The binder covered a surface of the Caenorhabditis YccV-like domain-containing protein built around an exposed β-strand. On one side lay a helix rich in charged residues, on the other a hydrophobic patch edged by a lysine, and a loop of mostly small residues ran nearby.

Target sequence: MTPSPRKATDEEAAESKDMEAEMSSEATGAYGMGQYTRQRAPEVQFRVGDVVLHEKYEIRGVIIGWDPHAMAPEDRLKEARKENEHLSTQPNYAILIDTRDRLTPQMSYVVQESLVLDKGTIWHPLLEKFFDGYDEDRQKYVMRPVYKKWYPDD

Starting sequence of the 90-residue minibinder: QRRRVEDGGVVAEVDVKNDDGDASFKLTSVSKEGYEVISVKNPDDDRPGIVEVLLRNKNGEKLKITLVPLPFDDDDDDTPIDVFLLFDPL

Predicted starting complex, target first:
Amino acid sequence: MTPSPRKATDEEAAESKDMEAEMSSEATGAYGMGQYTRQRAPEVQFRVGDVVLHEKYEIRGVIIGWDPHAMAPEDRLKEARKENEHLSTQPNYAILIDTRDRLTPQMSYVVQESLVLDKGTIWHPLLEKFFDGYDEDRQKYVMRPVYKKWYPDD
Amino acid sequence: QRRRVEDGGVVAEVDVKNDDGDASFKLTSVSKEGYEVISVKNPDDDRPGIVEVLLRNKNGEKLKITLVPLPFDDDDDDTPIDVFLLFDPL
Repeated sequence: MTPSPRKATDEEAAESKDMEAEMSSEATGAYGMGQYTRQRAPEVQFRVGDVVLHEKYEIRGVIIGWDPHAMAPEDRLKEARKENEHLSTQPNYAILIDTRDRLTPQMSYVVQESLVLDKGTIWHPLLEKFFDGYDEDRQKYVMRPVYKKWYPDD
Repeated sequence: QRRRVEDGGVVAEVDVKNDDGDASFKLTSVSKEGYEVISVKNPDDDRPGIVEVLLRNKNGEKLKITLVPLPFDDDDDDTPIDVFLLFDPL
């Protein structure tokens, strides 16, 4: 009875349903900011509060969240990444972009390979929404405690 | 370009544009079932592109969201632009 369609189907359905429910149950914060506890896989290089530089455009930013792989809507990812679909299997980061580099206050959702660690402070009107301040010794922003449940090891 | 964005039961309709590398948007509507929109404002008159929306349900409970433009992978004129709903932490 091991090939029973009911047994295998039940286990697959239960697992898929649990994952879909968990993904659909995050009440606020879509991709990059989803409200689930991150576990740091070895491939995730950056942490919330890290100051980063986009290597191609030389744009400064600060990480406010991340996903272990891209979780943005598929149609948006396809438009942005075209034939570079492998980018969406890397960690992806939600970033506040420094207003010295982009006048209009904005965010971005950037694949890990485009970023390098940087130093210094970031100018953005939403900083205080996410951080309590800047730590000069660590060269990174200090995450507000309310976010620690989602990023306990950052 | 028109976008529909949805998170936490909030639905927003926006017109997004890329103006010489700067992403921006115009909010055309916002709603949440059981809530009334109390205000829609730019919290910093000198920095267009961020919109704060305050909503309130019939029990007087308030919800504040911030809409922020989000170009993907950073900007060129062709990058798709989303508008992100930032909720205050619970």

Nothing here was measured: the structures were predicted, and every judgment about binding was inferred from them.

At the start, binder residues V68 to D73 ran along the target strand around M107 and Y109. From the binder's next strand, D82 reached target Y31 and R76, while F84 and L86 covered hydrophobic side chains. A script chose the binder substitutions, making each mutant from the best design so far.

The first mutant, P71→V/F72→I/D88→E, came out ahead of the start in the prediction. Proline has no amide hydrogen to donate, and with valine in its place, position 71 made backbone hydrogen bonds to target M107 and Y109. I72 gave up the phenylalanine's contacts with target Y31, A72 and Y109 and sat against helix residues R76, L77 and A80. E88 formed a salt bridge with target K129, which D88 had only grazed. Better strand pairing was a plausible contributor, though not separable from the rest. All three substitutions were carried forward.

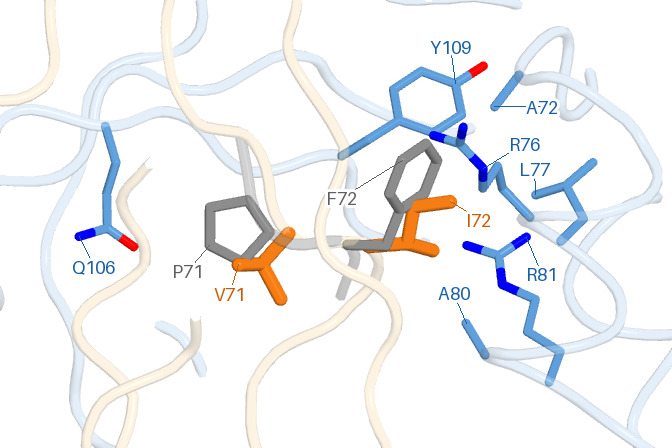
F72→I and P71→V near target R76, L77, A80, Q106 and Y109, with old side chains gray, new ones orange and target residues blue. Here and below, any dashes link polar atoms that lie close in one sampled model; a bond that most other predictions lack is treated as absent in the text.

P48→S/D73→F/L85→D was inferior by the score. Binder D73 had made a salt bridge to target R81 and hydrogen bonds to H54, Y109 and V111; phenylalanine exchanged these for packing around target H54, Y57 and I59. D85 lost the leucine's backbone bond to target A30, and S48 stayed peripheral. The new packing probably did not repay the lost polar network.

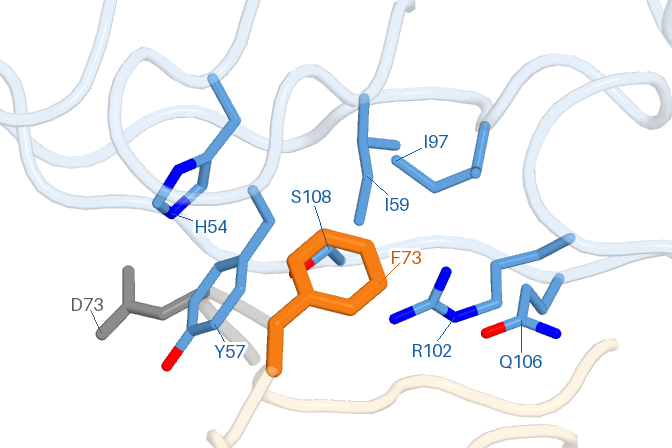
D73→F among target H54, Y57, I59, I97 and S108, with the old binder laid onto the new pose.

With D7→R/P69→I/E88→P, the design fell behind in the prediction. R7 still lay against target A30, and I69 kept the proline's contacts with target Q106 and M107. P88, however, let go of target A27 and K129, and in the shifted pose binder D22 lost its hydrogen bonds to target T104. The missing salt bridge was one likely cost.

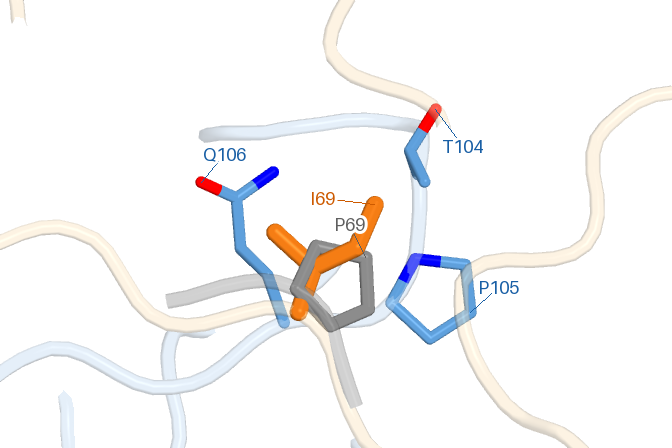
P69→I beside target T104, P105 and Q106.

D22→E/E88→D also came out behind. E22, in the binder's third strand, reached target R102 and L103 but dropped a hydrogen bond to Q106. The shorter D88 kept the salt bridge to target K129 without touching A27, and binder L85 and F87 lost their backbone bonds to target A30 and T28. Conserving both charges was evidently not enough.

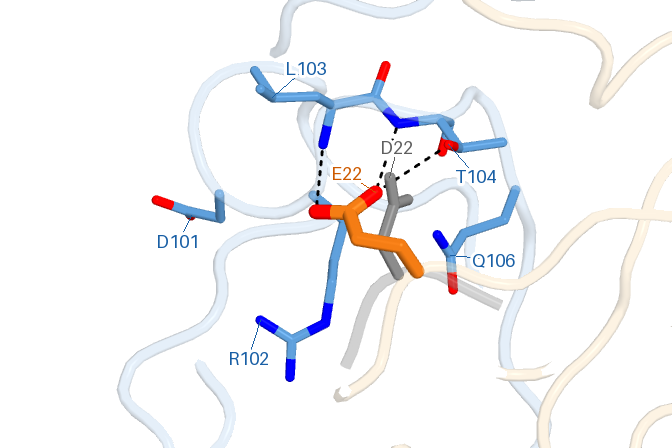
D22→E beside target R102, L103, T104 and Q106.

By the score, G21→L/D73→Y/L90→M was far inferior. The binder took a different pose, in which neither L21 nor the terminal M90 held a steady contact and the glycine's backbone bond to target R102 was gone. Y73 paired with the backbone of target M107 and Y109 but lacked the aspartate's links to H54, R81 and V111. An aromatic residue again seemed ill suited here, although replacing a loop glycine could also have strained the binder.

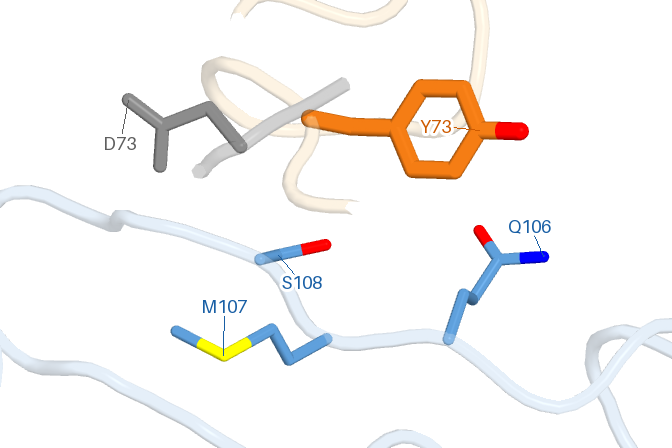
D73→Y near target Q106, M107 and S108, with the old binder superposed on the new pose.

R47→N/D82→E finished about level with the best design so far and was not kept. N47 withdrew from target P125, where the arginine had rested. E82 lost the hydrogen bond to target Y31 and approached the like charge of E79, yet preserved the salt bridge to R76. This suggested that either acid could serve at binder position 82.

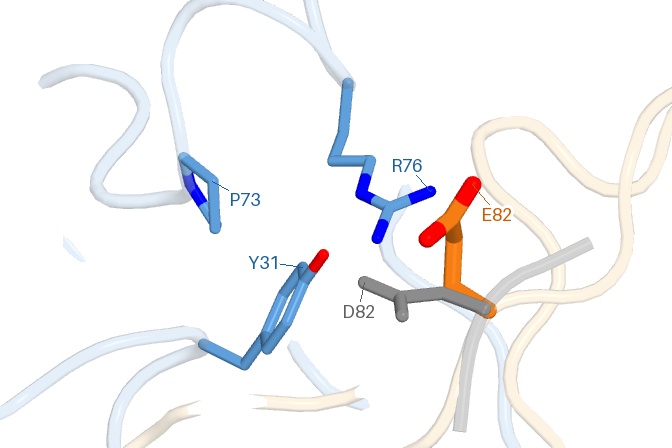
D82→E with target Y31, P73 and R76.

The prediction put R47→I/L86→S behind. Isoleucine touched target P125 as the arginine had. On the binder's last strand, serine replaced the leucine's packing against target A27 and F130 with a hydrogen bond to K129. A small polar group covers an aromatic ring poorly, which made position 86 the likelier cause.

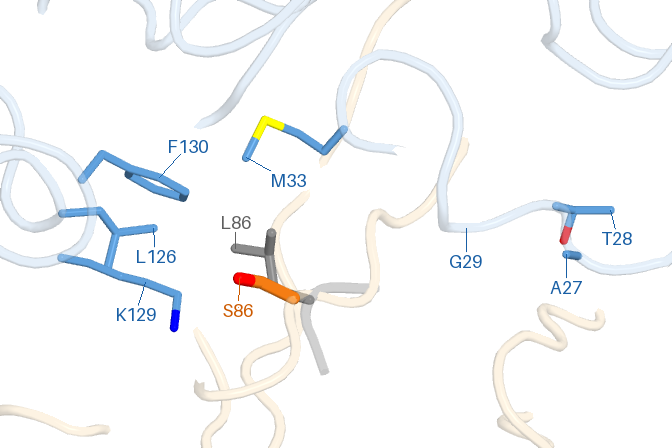
L86→S near target A27, L126, K129 and F130.

K64→L/F87→V proved superior by the score. Binder K64 had held its positive charge near target K129, and leucine removed that charge while scarcely touching the target. V87 lost the backbone bond to target T28, but the pose shifted so that R4 and E6, in the binder's first strand, paired with T28 instead. Relief of repulsion, the new pairing or both could explain the gain. Both substitutions joined the best design so far.

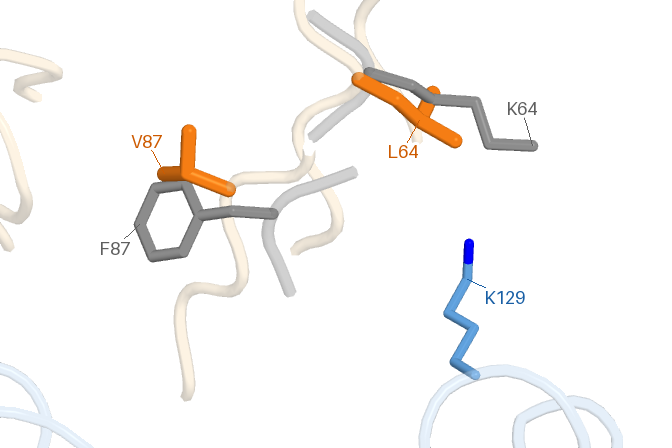
F87→V and K64→L with target K129, the old binder laid onto the new pose.

D7→A/P89→R left the score essentially unchanged and was set aside. A7 traded a hydrogen bond to target Q35 for packing against G29 and A30. Where the proline had made no lasting contact, R89 met target M23 and bonded to E26 through both backbone and charge. Meanwhile target T28 paired with binder V87 in place of R4 and E6, so gains and losses may have cancelled.

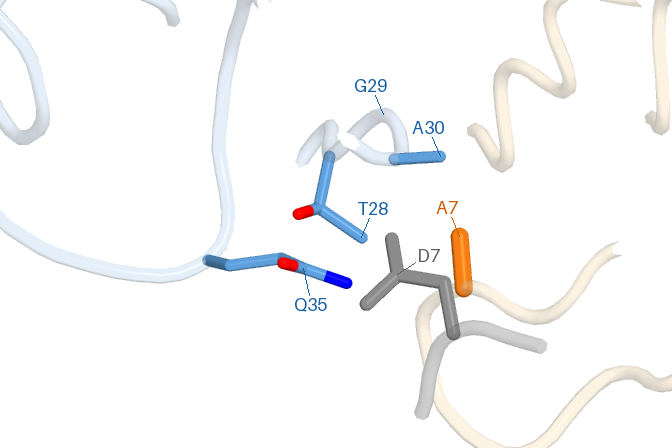
D7→A beside target T28, G29, A30 and Q35, with the old binder overlaid on the new pose.

K32→A/D74→E came out neither ahead nor behind, and was not adopted. Loop position 32 stayed clear of the target with either side chain. The longer E74 settled against target Y57, which the aspartate had only brushed, a peripheral gain that apparently mattered little.

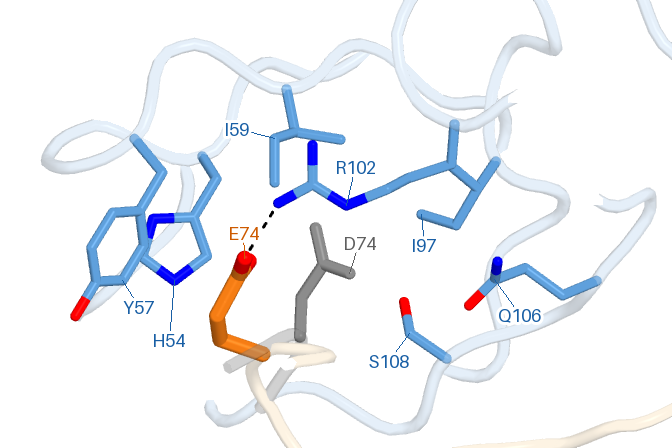
D74→E near target H54, Y57, I59 and R102.

The next mutant, R3→K/E33→R, was inferior by the score. Binder R3 had lain against target R76 despite their shared charge, as flat guanidinium groups can. Lysine kept the repulsion without the packing, and in the shifted pose binder R4 left target A27. Position 33 had no stable contact before or after, so the contacts could not explain any part it played.

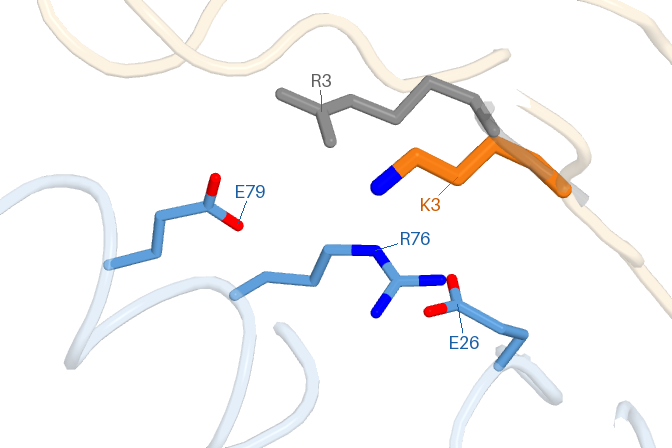
R3→K with target E26, R76 and E79.

P48→V/I50→V/F84→A fell behind in the prediction. Position 48 remained marginal, but the other two substitutions trimmed interface side chains. V50 kept target L126 while losing P105 and P125, and A84 kept target M107 while losing M33. The pose moved, and the binder's first strand came away from target T28. Thinner hydrophobic cover was a reasonable explanation.

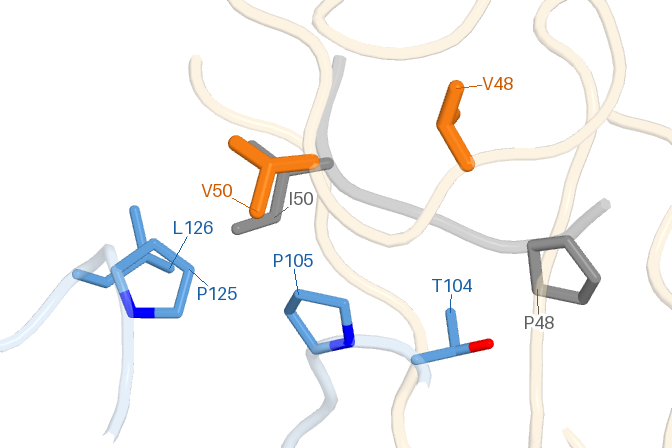
I50→V and P48→V beside target T104, P105, P125 and L126.

For D82→L/L86→I, the score was again inferior. Leucine still touched target R76 but could offer neither a salt bridge to it nor a hydrogen bond to Y31. The β-branched I86 held on to target F130 and lost K129, and the pose shifted. Taking the acid away from an arginine probably hurt, though position 86 may have contributed.

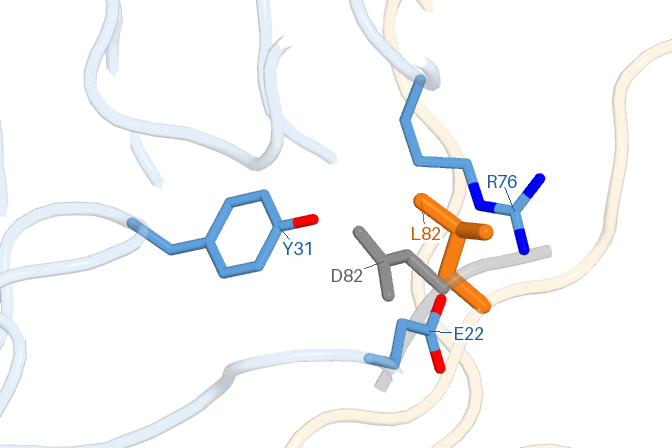
D82→L near target E22, Y31 and R76.

D75→P/E88→R came out behind the best design so far. The loop proline added packing against target Y57, I59 and R102, where the aspartate had merely skimmed Y57. R88, though, replaced the salt bridge to target K129 with a positive charge close to both K129 and R144. That reversal plausibly outweighed any benefit from the packing.

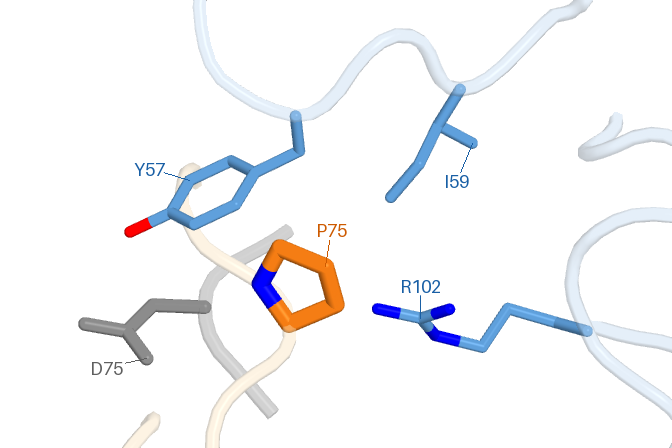
D75→P with target Y57, I59 and R102.

Q1→I/D74→E was likewise inferior by the score. I1 lost a faint contact with target E79, E74 again leaned on target Y57, and binder E6 lost its backbone bond to target T28. Since E74 had appeared in a neutral mutant, suspicion fell on the terminal isoleucine, but the contacts offered little explanation.

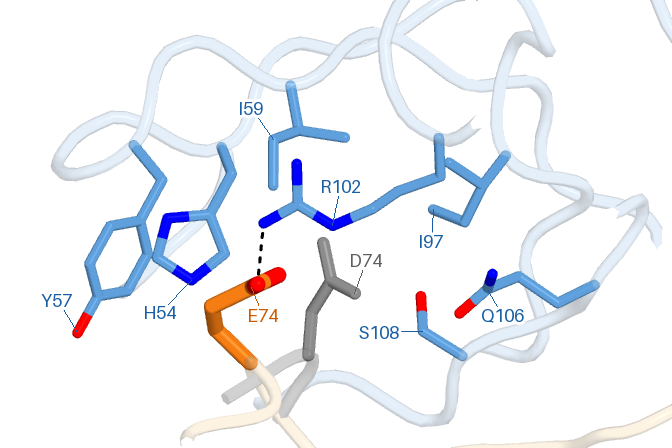
D74→E beside target H54, Y57, I59 and I97.

In the prediction, L70→F/D78→L/D82→N came out behind. The bulkier F70 added target A94, S108 and Y109 to the leucine's contacts, but the pose shifted and binder D73 lost its bond to target V111. L78 lost a glancing contact with target K82. N82 retained the hydrogen bond to target Y31 and released R76, the reverse of what glutamate had done. Taken together, the three replacements of D82 pointed to charge as the important feature, although none was tested alone.

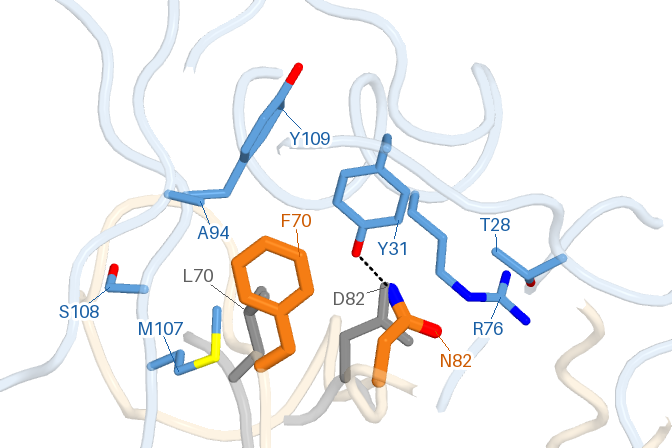
L70→F and D82→N among target Y31, R76, A94, M107, S108 and Y109.

P69→A/L70→V ranked as inferior by the score. In the middle of the paired strand, A69 preserved the backbone bond to target M107. The shorter V70 touched target M107 and S108 but no longer reached Y31, and as the pose moved, binder R4 and E6 separated from target T28. Leucine may have fitted this site better than either a larger or a smaller residue.

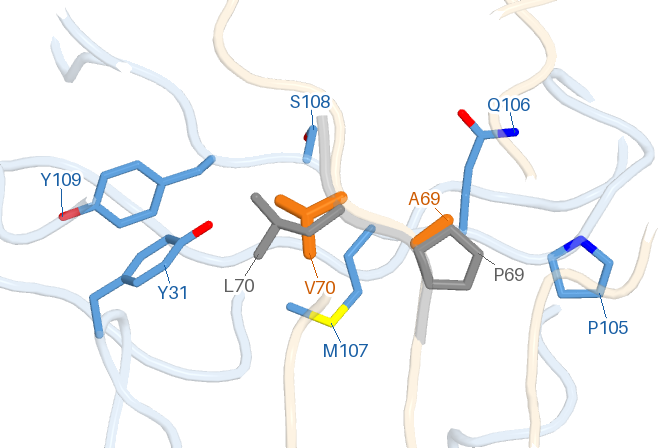
L70→V and P69→A near target Y31, Q106, M107 and S108.

I72→N/D76→S came out behind in the prediction. Asparagine stayed against target R76 and gained a hydrogen bond to Y31 but left A80, while S76 found a new hydrogen bond to target K78. Next door, binder D73 lost its links to target R81 and V111. A hydrophobic residue at 72 probably helped seat that aspartate.

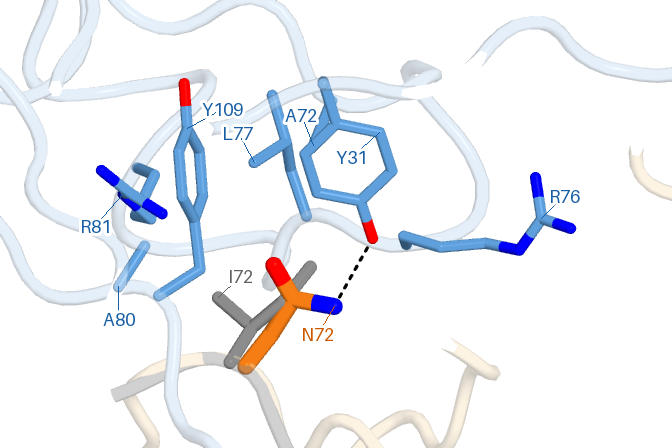
I72→N among target Y31, R76, L77, A80 and R81.

The best design overall was the eighth mutant, carrying K64→L/P71→V/F72→I/F87→V/D88→E relative to the start. It was superior to the starting design by the score, and its interface was predicted with confidence.

Final sequence: QRRRVEDGGVVAEVDVKNDDGDASFKLTSVSKEGYEVISVKNPDDDRPGIVEVLLRNKNGEKLLITLVPLVIDDDDDDTPIDVFLLVEPL

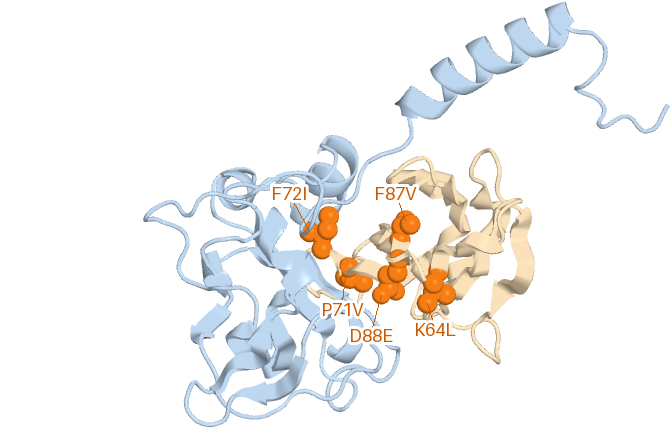
The whole final complex, with the target pale blue, the binder pale orange and side chains that differ from the start as orange spheres.

Because every mutant combined substitutions, the preferences at single positions remained inferences. The predictions favored a binder strand paired with target M107 and Y109 through positions 69, 71 and 73, with a residue such as valine at 71 that could donate a backbone hydrogen bond. Around it they favored well-sized hydrophobic side chains: L70 against target Y31 and M107, I72 against target R76 and A80, I50 against target P105, P125 and L126, F84 against target M33 and M107, and L86 against target K129 and F130.

They also favored acids facing the target's basic residues: binder D73 for R81, either acid at 82 for R76, and E88 for K129, with a neutral residue nearby at 64. In the best design, binder R4 and E6 added backbone pairing with target T28, though a mutant that paired through V87 did about as well. The changes to avoid, as modelled, were positive charge near target K129, aromatics at binder position 73, loss of the charge at 82, and smaller or polar replacements for the hydrophobic anchors. Extra contacts at the rim did not make up for such losses.